The target was a NifU family protein from Chloroflexota.

Target sequence: MTDQTTTDEQRLKDLLQNISSYMEQYHNGWVKYVEFDGKVLKVQLGGACNGCDLTQTTLNGWIAGTIKPFFPQIESVEAV

Starting antibody Fv, with heavy (HC) and light (LC) chains each numbered sequentially: VH: QVQLVQSGAEVKKPGSSVKVSCKASGGSLDDYLVSWVRQAPGQGLEWMGGIAPLVRYPNYAQKFQGRVTITADESSAYMELSSLRSEDTAVYYCATLEIYKENYGFEYWGQGTLVTVSS VL: DIQMTQSPSTLSASVGDRVTITCRASQNVEKYVAWYQQKPGKAPNLLIYKASNLYTGVPSRFSGSGSGTEFTLTISSLQPDDLATYYCQQILDGRTFGQGTKVEVK

Structure prediction before any mutation:
């Protein structure tokens, strides 16, 4: 049985893991999945980027920009 | 604005593999998603898959899952198609969109690479 | 994968005619459809994104409409430069193309 919401949730988690791995390797940061209601994706951001050019606002914008082309139905990505 | 330059035409035998490259001229692909689209002679466009290069996240069309591998580095993306058959003869395009624009259409296209599969 | 079915496959029209091309999705794609123009021997050019938004530099005689499963591309007054093949593409889940509509001169 295929559940569209569950399939999208797993795909989002997979993409967020790749994003988080990049952040951990190059920016001393991380992102974790919190919840997705079909329009709003909530994530948790953490860690510190010592000497990194990215701010938390820029990280959130970049995260949304990377995710939305794969999940255009997402209206916003919010950090909690 | 990005300019995409693809590798040259190739002639391949059935059963072999081909790897086509797509290089961003004078820049990087960090802020782009890159897709591969093919077109057999006299036929329509067929999306094969794409990649978010910076986070190295590929996705593939179901038809090509298992035969196509899409990879990238900072300035280039690559598409490798294995177990080639004559029906894989086509022009292969790379196409990109910018991650910060919310249009999600392919704005920039490479010049295309002809791959001919024949005995 | 989401299927996109274009009609007609070929369209003959005179310069000045209003041309309408239709694309049907196999499931609801909201407004996540793009339209492209392709001339022989060339890569496609983006015309319309998100069903109805005209891409920069595209002449205003081009327009797009629709949502859900049915979408149209309209050329209000066909010009010689518009003789090409047109493709719709859904971008909600994957990026599948319609089979194309070739526009020819009568």
């Amino acid at each position: 049985m295929t559940d569209q919401t569950t399939t999208d949730e797993q795909r989002l988690k997979d993409l967020l893991q790749n994003i988080s791995s990049y952040m951990e390797q190059y920016h001393n940061g991380w992102v974790k999945y919190v919840e997705f209601d079909g329009k709003v994706l909530k994530v948790q951001l953490g860690g510190a980027c010592n000497g990194c050019d990215l701010t938390q606002t820029t990280l959130n914008g970049w995260i949304a920009g990377t995710i939305k082309p794969f999940f255009p139905q997402i209206e916003s990505v919010e950090a909690v | 604005q990005v300019q995409l330059v693809q590798s040259g035409a190739e002639v391949k035998k059935p059963g072999s593999s081909v790897k086509v490259s797509c290089k961003a001229s004078g820049g990087s692909l960090d802020d782009y998603l890159v897709s591969w689209v093919r077109q057999a002679p006299g036929q329509g466009l067929e999306w094969m898959g794409g990649i978010a290069p910076l986070v190295r996240y590929p996705n593939y069309a179901q038809k090509f899952q298992g035969r196509v591998t899409i990879t990238a580095d900072e300035s280039s993306a690559y598409m490798e198609l294995s177990s080639l058959r004559s029906e894989d003869t086509a022009v292969y395009y790379c196409a990109t969109l910018e991650i910060y624009k919310e249009n999600y259409g392919f704005e920039y296209w490479g010049q295309g690479t002809l791959v001919t599969v024949s005995s | 994968d989401i299927q996109m079915t274009q009609s007609p496959s070929t369209l003959s029209a005179s310069v000045g005619d209003r041309v309408t091309i239709t694309c049907r999705a196999s499931q609801n794609v909201e407004k996540y459809v793009a339209w492209y123009q392709q001339k022989p021997g060339k890569a496609p050019n983006l015309l319309i994104y998100k069903a109805s938004n005209l891409y920069t530099g595209v002449p205003s005689r081009f327009s797009g409409s629709g949502s859900g499963t049915e979408f149209t591309l309209t050329i209000s007054s066909l010009q010689p430069d518009d003789l090409a093949t047109y493709y719709c593409q859904q971008i909600l889940d994957g990026r599948t193309f319609g089979q194309g509509t070739k526009v020819e001169v009568k």

All structures and outcomes described here came from computational predictions assessed at the binding interface, not from measurements.

The first variant carried lysine in place of HC Ile99, a replacement predicted to be helpful. In the third HC loop, isoleucine had rested against Gly65 of the target. Lysine kept that contact, reached the target's Pro69 and formed a hydrogen bond with its Thr66. Nearby, HC Val55, Tyr57 and Tyr100 gained contacts with target Thr66, Asn18 and Gly65, respectively. Lysine's long carbon chain can lie along a helix while its charged tip finds a polar partner, which may explain the gain. This variant became the best design so far.

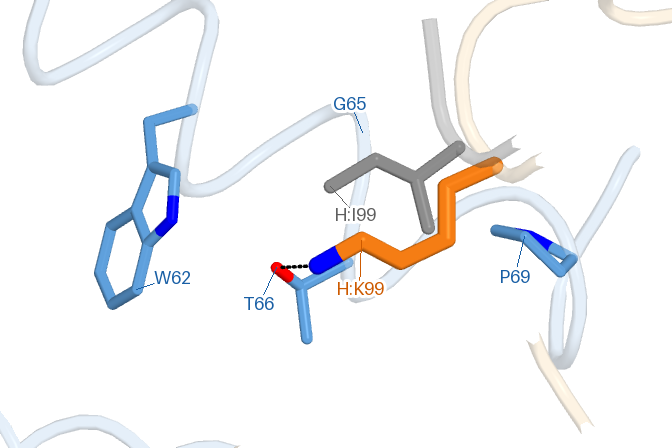
Lysine (orange) in place of HC Ile99 (gray), with target residues Trp62, Gly65, Thr66 and Pro69 in blue. Throughout, dashed lines are the polar contacts of just the one model drawn; the text counts only contacts that most of the models share.

Serine in place of LC Asp93 was predicted to be harmless, with no clear gain. The aspartate, in the third LC loop, had formed a salt bridge with the target's Arg11 but also lay near the like charge of its Asp8. Serine only grazed these residues and target Gln4. Removing an attraction and a repulsion together may have left the balance unchanged. Asp93 was kept.

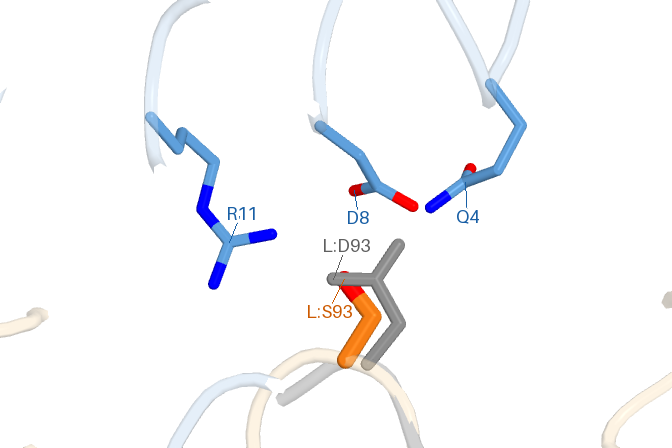
Serine in place of LC Asp93, near target Gln4, Asp8 and Arg11.

With aspartate in place of HC Tyr100, the predicted effect was harmful. The tyrosine had lain against Trp62 and Gly65 on a target helix, whereas aspartate made no lasting contact with the target. A broad ring can cover a tryptophan and the flat patch left by a glycine, and a short, charged side chain was probably a poor substitute. Tyr100 stayed.

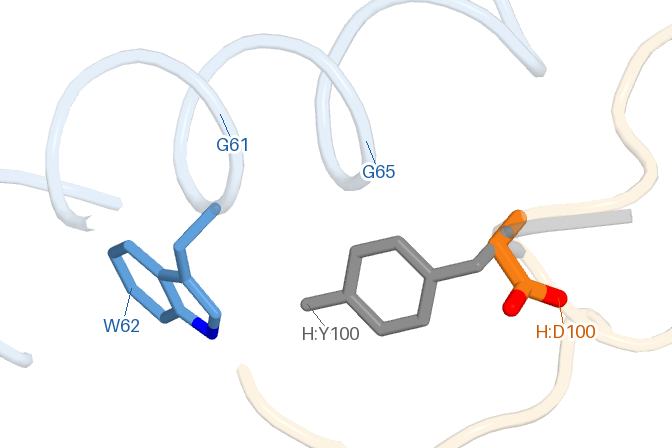
Aspartate in place of HC Tyr100, beside target Gly61, Trp62 and Gly65.

The next variant had aspartate in place of LC Ile91 and was predicted to be very harmful. Isoleucine, in the third LC loop, had only brushed the target's Pro72, yet the variant could not be placed on the target with confidence. So slight a contact did not explain the result. One possibility was that a charge here disturbed the packing of the antibody's own loops. The replacement was discarded.

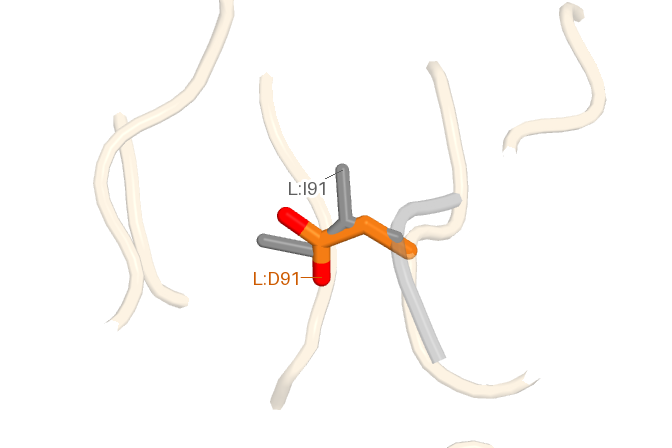
Aspartate in place of LC Ile91, with no target residue near enough to be drawn.

Phenylalanine in place of LC Tyr32 proved helpful in the prediction. This residue of the first LC loop had pressed against the target's Pro72 and Gln73, with a hydrogen bond to the Pro72 backbone. Phenylalanine, lacking the hydroxyl, lost the bond but kept both ring contacts. The ring therefore seemed to be the useful part, and the bond may not have repaid the cost of drawing a hydroxyl out of water. With HC Lys99 and LC Phe32, this became the best design so far.

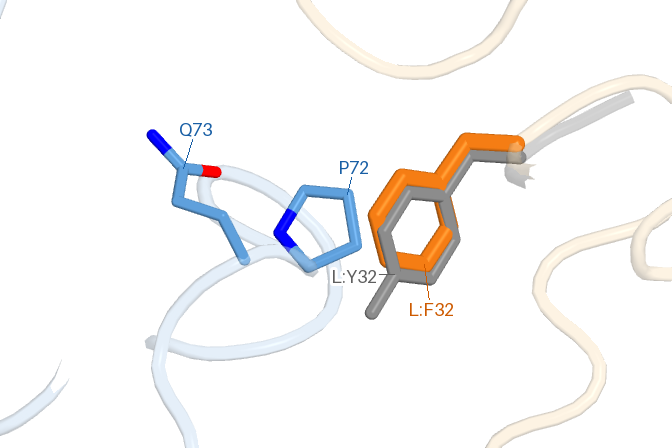
Phenylalanine in place of LC Tyr32, next to target Pro72 and Gln73.

Tyrosine in place of LC Glu30, in the same loop, was predicted to do great harm. Glutamate had formed a salt bridge with the target's Lys39, and with tyrosine no reliable binding arrangement emerged. The loss of the charge pair, the added bulk or both could have been responsible. Glu30 was retained.

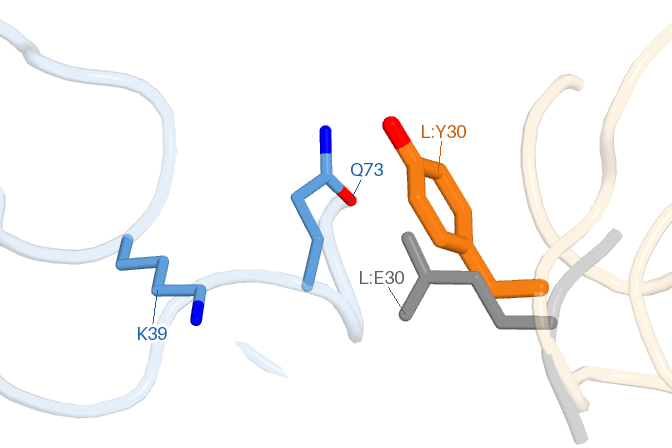
Tyrosine in place of LC Glu30, with target Lys39 and Gln73.

Serine in place of LC Asp93 was then tried with Phe32 present, and the prediction was that it was harmless but no better. Serine gave up both the salt bridge to target Arg11 and the repulsion from Asp8. This time it formed a hydrogen bond with the target's Gln4, while HC Tyr57 gained one to the Arg11 backbone. New hydrogen bonds thus did not guarantee a better design, and Asp93 remained.

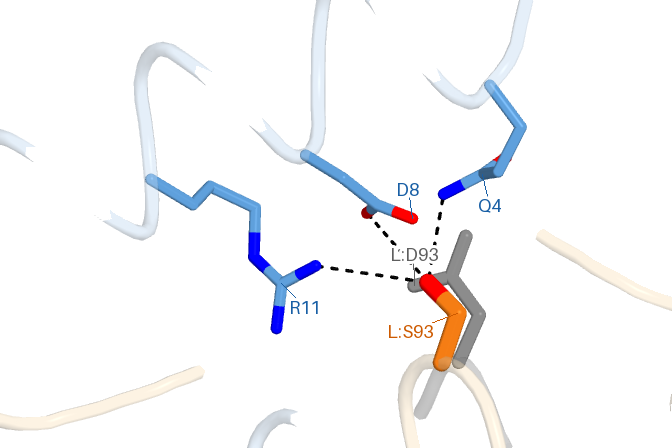
Serine in place of LC Asp93, shown with target Gln4, Asp8 and Arg11.

A variant with tyrosine in place of LC Ile91 was predicted to be neutral. The larger ring settled against the target's Pro72, which isoleucine had scarcely reached, but LC Arg95 lost its hydrogen bond to the backbone of target Pro69. These changes may have offset each other. Set beside the aspartate variant, this suggested that the position accepted bulk more readily than negative charge. Ile91 was left in place.

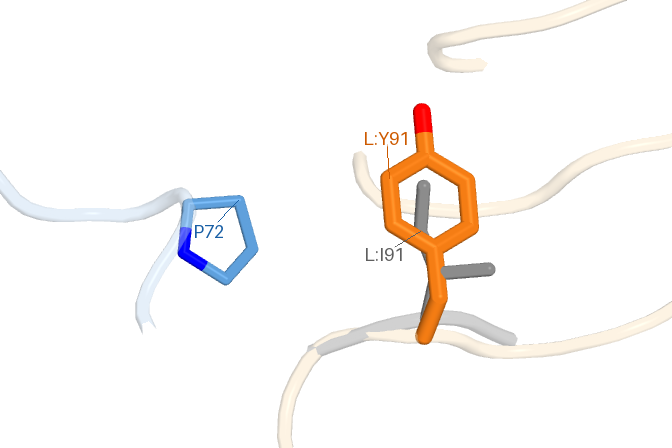
Tyrosine in place of LC Ile91, beside target Pro72.

The next variant combined valine in place of HC Leu33, methionine in place of HC Lys99, alanine in place of LC Leu92 and asparagine in place of LC Asp93. Together they were predicted to be harmless, without improving the design. Valine, in the first HC loop, preserved leucine's contacts with target Pro69 and Phe70. Methionine lay against the target's Thr66 and Pro69 but lost the hydrogen bond and the Gly65 contact. Alanine loosened the contact with target Gln73, and asparagine traded aspartate's charge interactions for a hydrogen bond to Arg11. Gains and losses could have cancelled, and none of the replacements was carried forward.

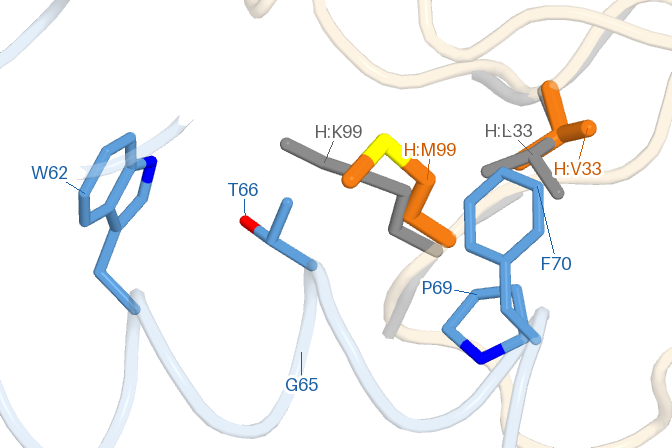
Methionine in place of HC Lys99 and valine in place of HC Leu33, with target Trp62, Gly65, Thr66, Pro69 and Phe70.

For threonine in place of HC Val55, the predicted outcome was severely harmful. Valine, in the second HC loop, had nestled among the target's Asn18, Ile19, Tyr22, Trp62 and Thr66, with a backbone hydrogen bond to Asn18. The variant had no dependable modelled position on the target. Threonine has nearly the shape of valine but exchanges a methyl group for a hydroxyl, so the likely cost was burying a polar group in a largely nonpolar pocket. Val55 was kept.

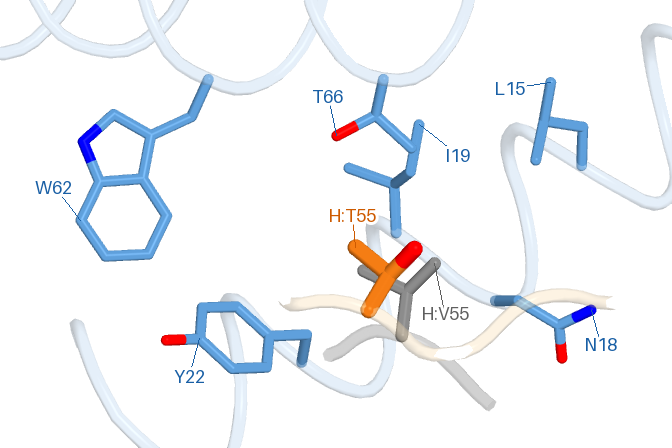
Threonine in place of HC Val55, among target Leu15, Asn18, Ile19, Tyr22, Trp62 and Thr66.

Another variant altered the HC, with phenylalanine in place of Leu33, lysine in place of Arg56, tryptophan in place of Tyr57 and leucine in place of Glu102. The set was predicted to be very harmful. On the target, Leu33 had touched Pro69 and Phe70, the Arg56 backbone had bonded to Asn18, Tyr57 had covered Asp14, Leu15, Asn18 and Phe70, and Glu102 had paired with Lys68. The variant yielded no trustworthy complex. Crowding around Phe70 and loss of the salt bridge were both plausible causes, but no single replacement could be blamed. All were dropped.

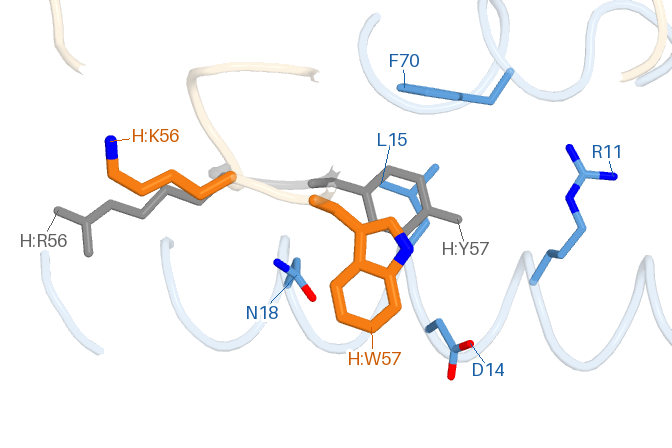
Tryptophan in place of HC Tyr57 and lysine in place of HC Arg56, overlaid on the earlier design's pose with target Arg11, Asp14, Leu15, Asn18 and Phe70.

Leucine in place of HC Tyr57 was predicted to be highly harmful. The tyrosine had spanned the target's Asp14, Leu15 and Asn18 on one helix and Phe70 on another. With leucine, the antibody's placement became uncertain. Nonpolar character alone was apparently insufficient, and the reach and flat face of tyrosine may have been needed to bridge the helices. Tyr57 stayed.

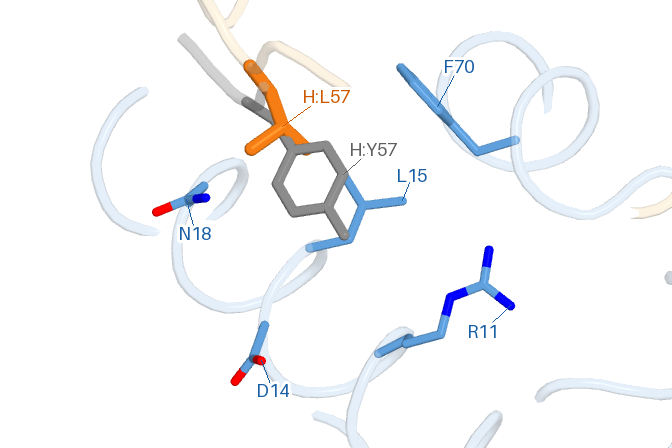
Leucine in place of HC Tyr57, with target Arg11, Asp14, Leu15, Asn18 and Phe70.

On the LC, glutamine in place of Glu30, tyrosine in place of Phe32, histidine in place of Ile91 and tyrosine in place of Leu92 were introduced together. Their predicted effect was strongly harmful. Glutamine lost the salt bridge to target Lys39. Tyr32 regained its bond to the target's Pro72 backbone but left Gln73, His91 only skimmed Pro72, and Tyr92 touched Gln73 as leucine had. Elsewhere, HC Leu97 and LC Arg95 lost their hold on target Pro69, and HC Tyr104 parted from Pro72. The combination seemed to unsettle the grip on both prolines, and it was not kept.

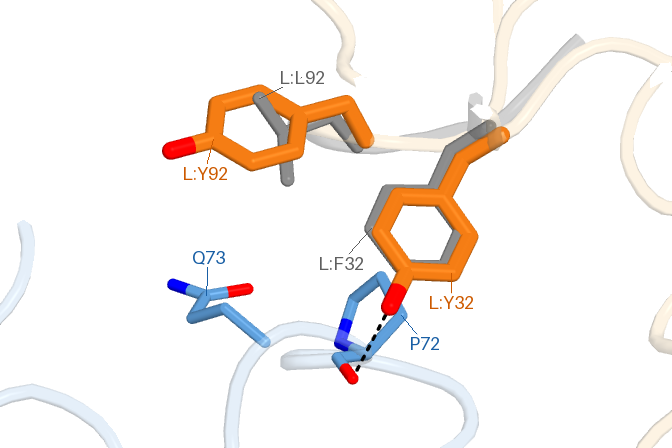
Tyrosines in place of LC Leu92 and LC Phe32, near target Pro72 and Gln73.

Arginine in place of HC Leu97 came out as very harmful in the prediction. Leucine, in the third HC loop, had rested on the target's Pro69, and no convincing complex was obtained with arginine. A long, positively charged side chain was probably ill suited to a nonpolar contact close to the target's positive Lys68. Leu97 was retained.

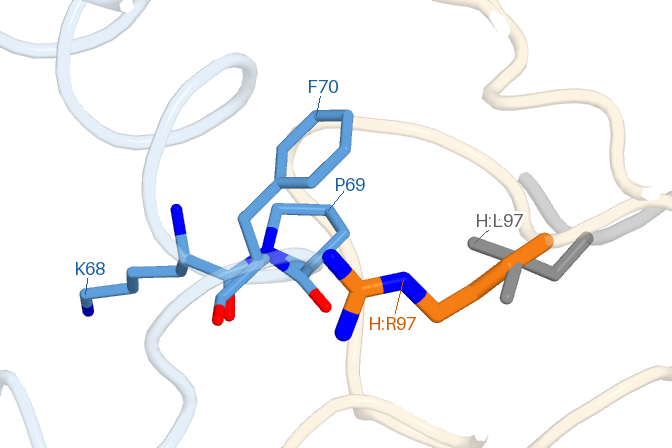
Arginine in place of HC Leu97, overlaid on the earlier design's pose with target Lys68, Pro69 and Phe70.

A further variant combined valine in place of HC Leu33, glutamate in place of HC Arg56, isoleucine in place of HC Asn103 and tyrosine in place of LC Ile91. These were jointly predicted to be helpful. Valine maintained the contacts with target Pro69 and Phe70. Glutamate preserved the hydrogen bond to the target's Asn18 despite the reversed charge, as that bond used the antibody's backbone. Neither residue at HC position 103 made steady contact with the target. Tyr91 again met target Pro72, and LC Arg95 again lost its bond to Pro69. The contacts did not explain the gain, and since Tyr91 alone had been neutral and the others were never isolated, no one replacement earned the credit. All were carried forward.

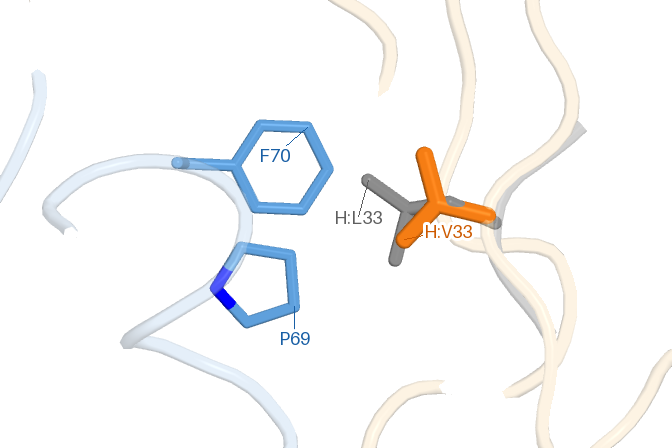
Valine in place of HC Leu33, against target Pro69 and Phe70.

This variant was the best overall, with a confidently modelled interface and a large predicted improvement over the start. It carried HC Val33, Glu56, Lys99 and Ile103 and LC Phe32 and Tyr91.

Final sequence: VH: QVQLVQSGAEVKKPGSSVKVSCKASGGSLDDYVVSWVRQAPGQGLEWMGGIAPLVEYPNYAQKFQGRVTITADESSAYMELSSLRSEDTAVYYCATLEKYKEIYGFEYWGQGTLVTVSS VL: DIQMTQSPSTLSASVGDRVTITCRASQNVEKFVAWYQQKPGKAPNLLIYKASNLYTGVPSRFSGSGSGTEFTLTISSLQPDDLATYYCQQYLDGRTFGQGTKVEVK

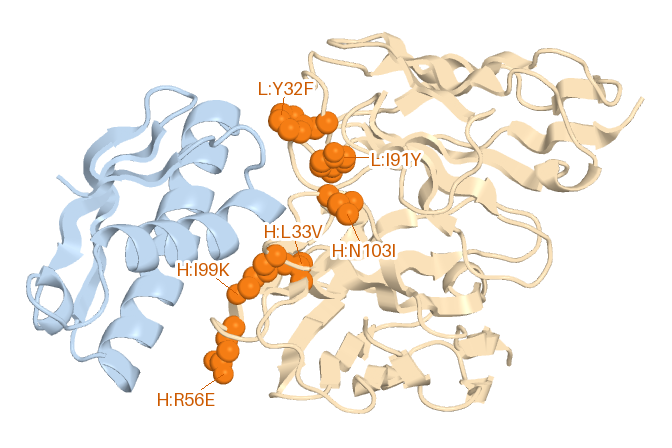
The final complex, with the target in pale blue, the antibody in pale orange and side chains that differ from the start as orange spheres.

Overall, the predictions favored nonpolar and aromatic cover for the target's helices and adjoining loop. The second HC loop needed nonpolar Val55 against target Ile19 and Tyr22, and the ring of Tyr57 between Leu15 and Phe70, while HC Leu54 covered Tyr22 and Trp62. Target Pro69 suited aliphatic partners, namely leucine or valine at HC 33 and leucine at HC 97. Along the same helix, long Lys99 and aromatic Tyr100 of the HC were preferred near Gly65. Target Pro72 was met by the rings of HC Tyr104, LC Tyr91 and LC Phe32, the last doing better without a hydroxyl.

The predictions also supported keeping LC Glu30, although its salt bridge was absent from the final model. HC Glu102 still paired with target Lys68 but was never tested alone, and LC position 93 tolerated small polar side chains. The replacements to avoid were a hydroxyl at HC 55, leucine at HC 57, arginine at HC 97, aspartate at HC 100 or LC 91, and tyrosine at LC 30.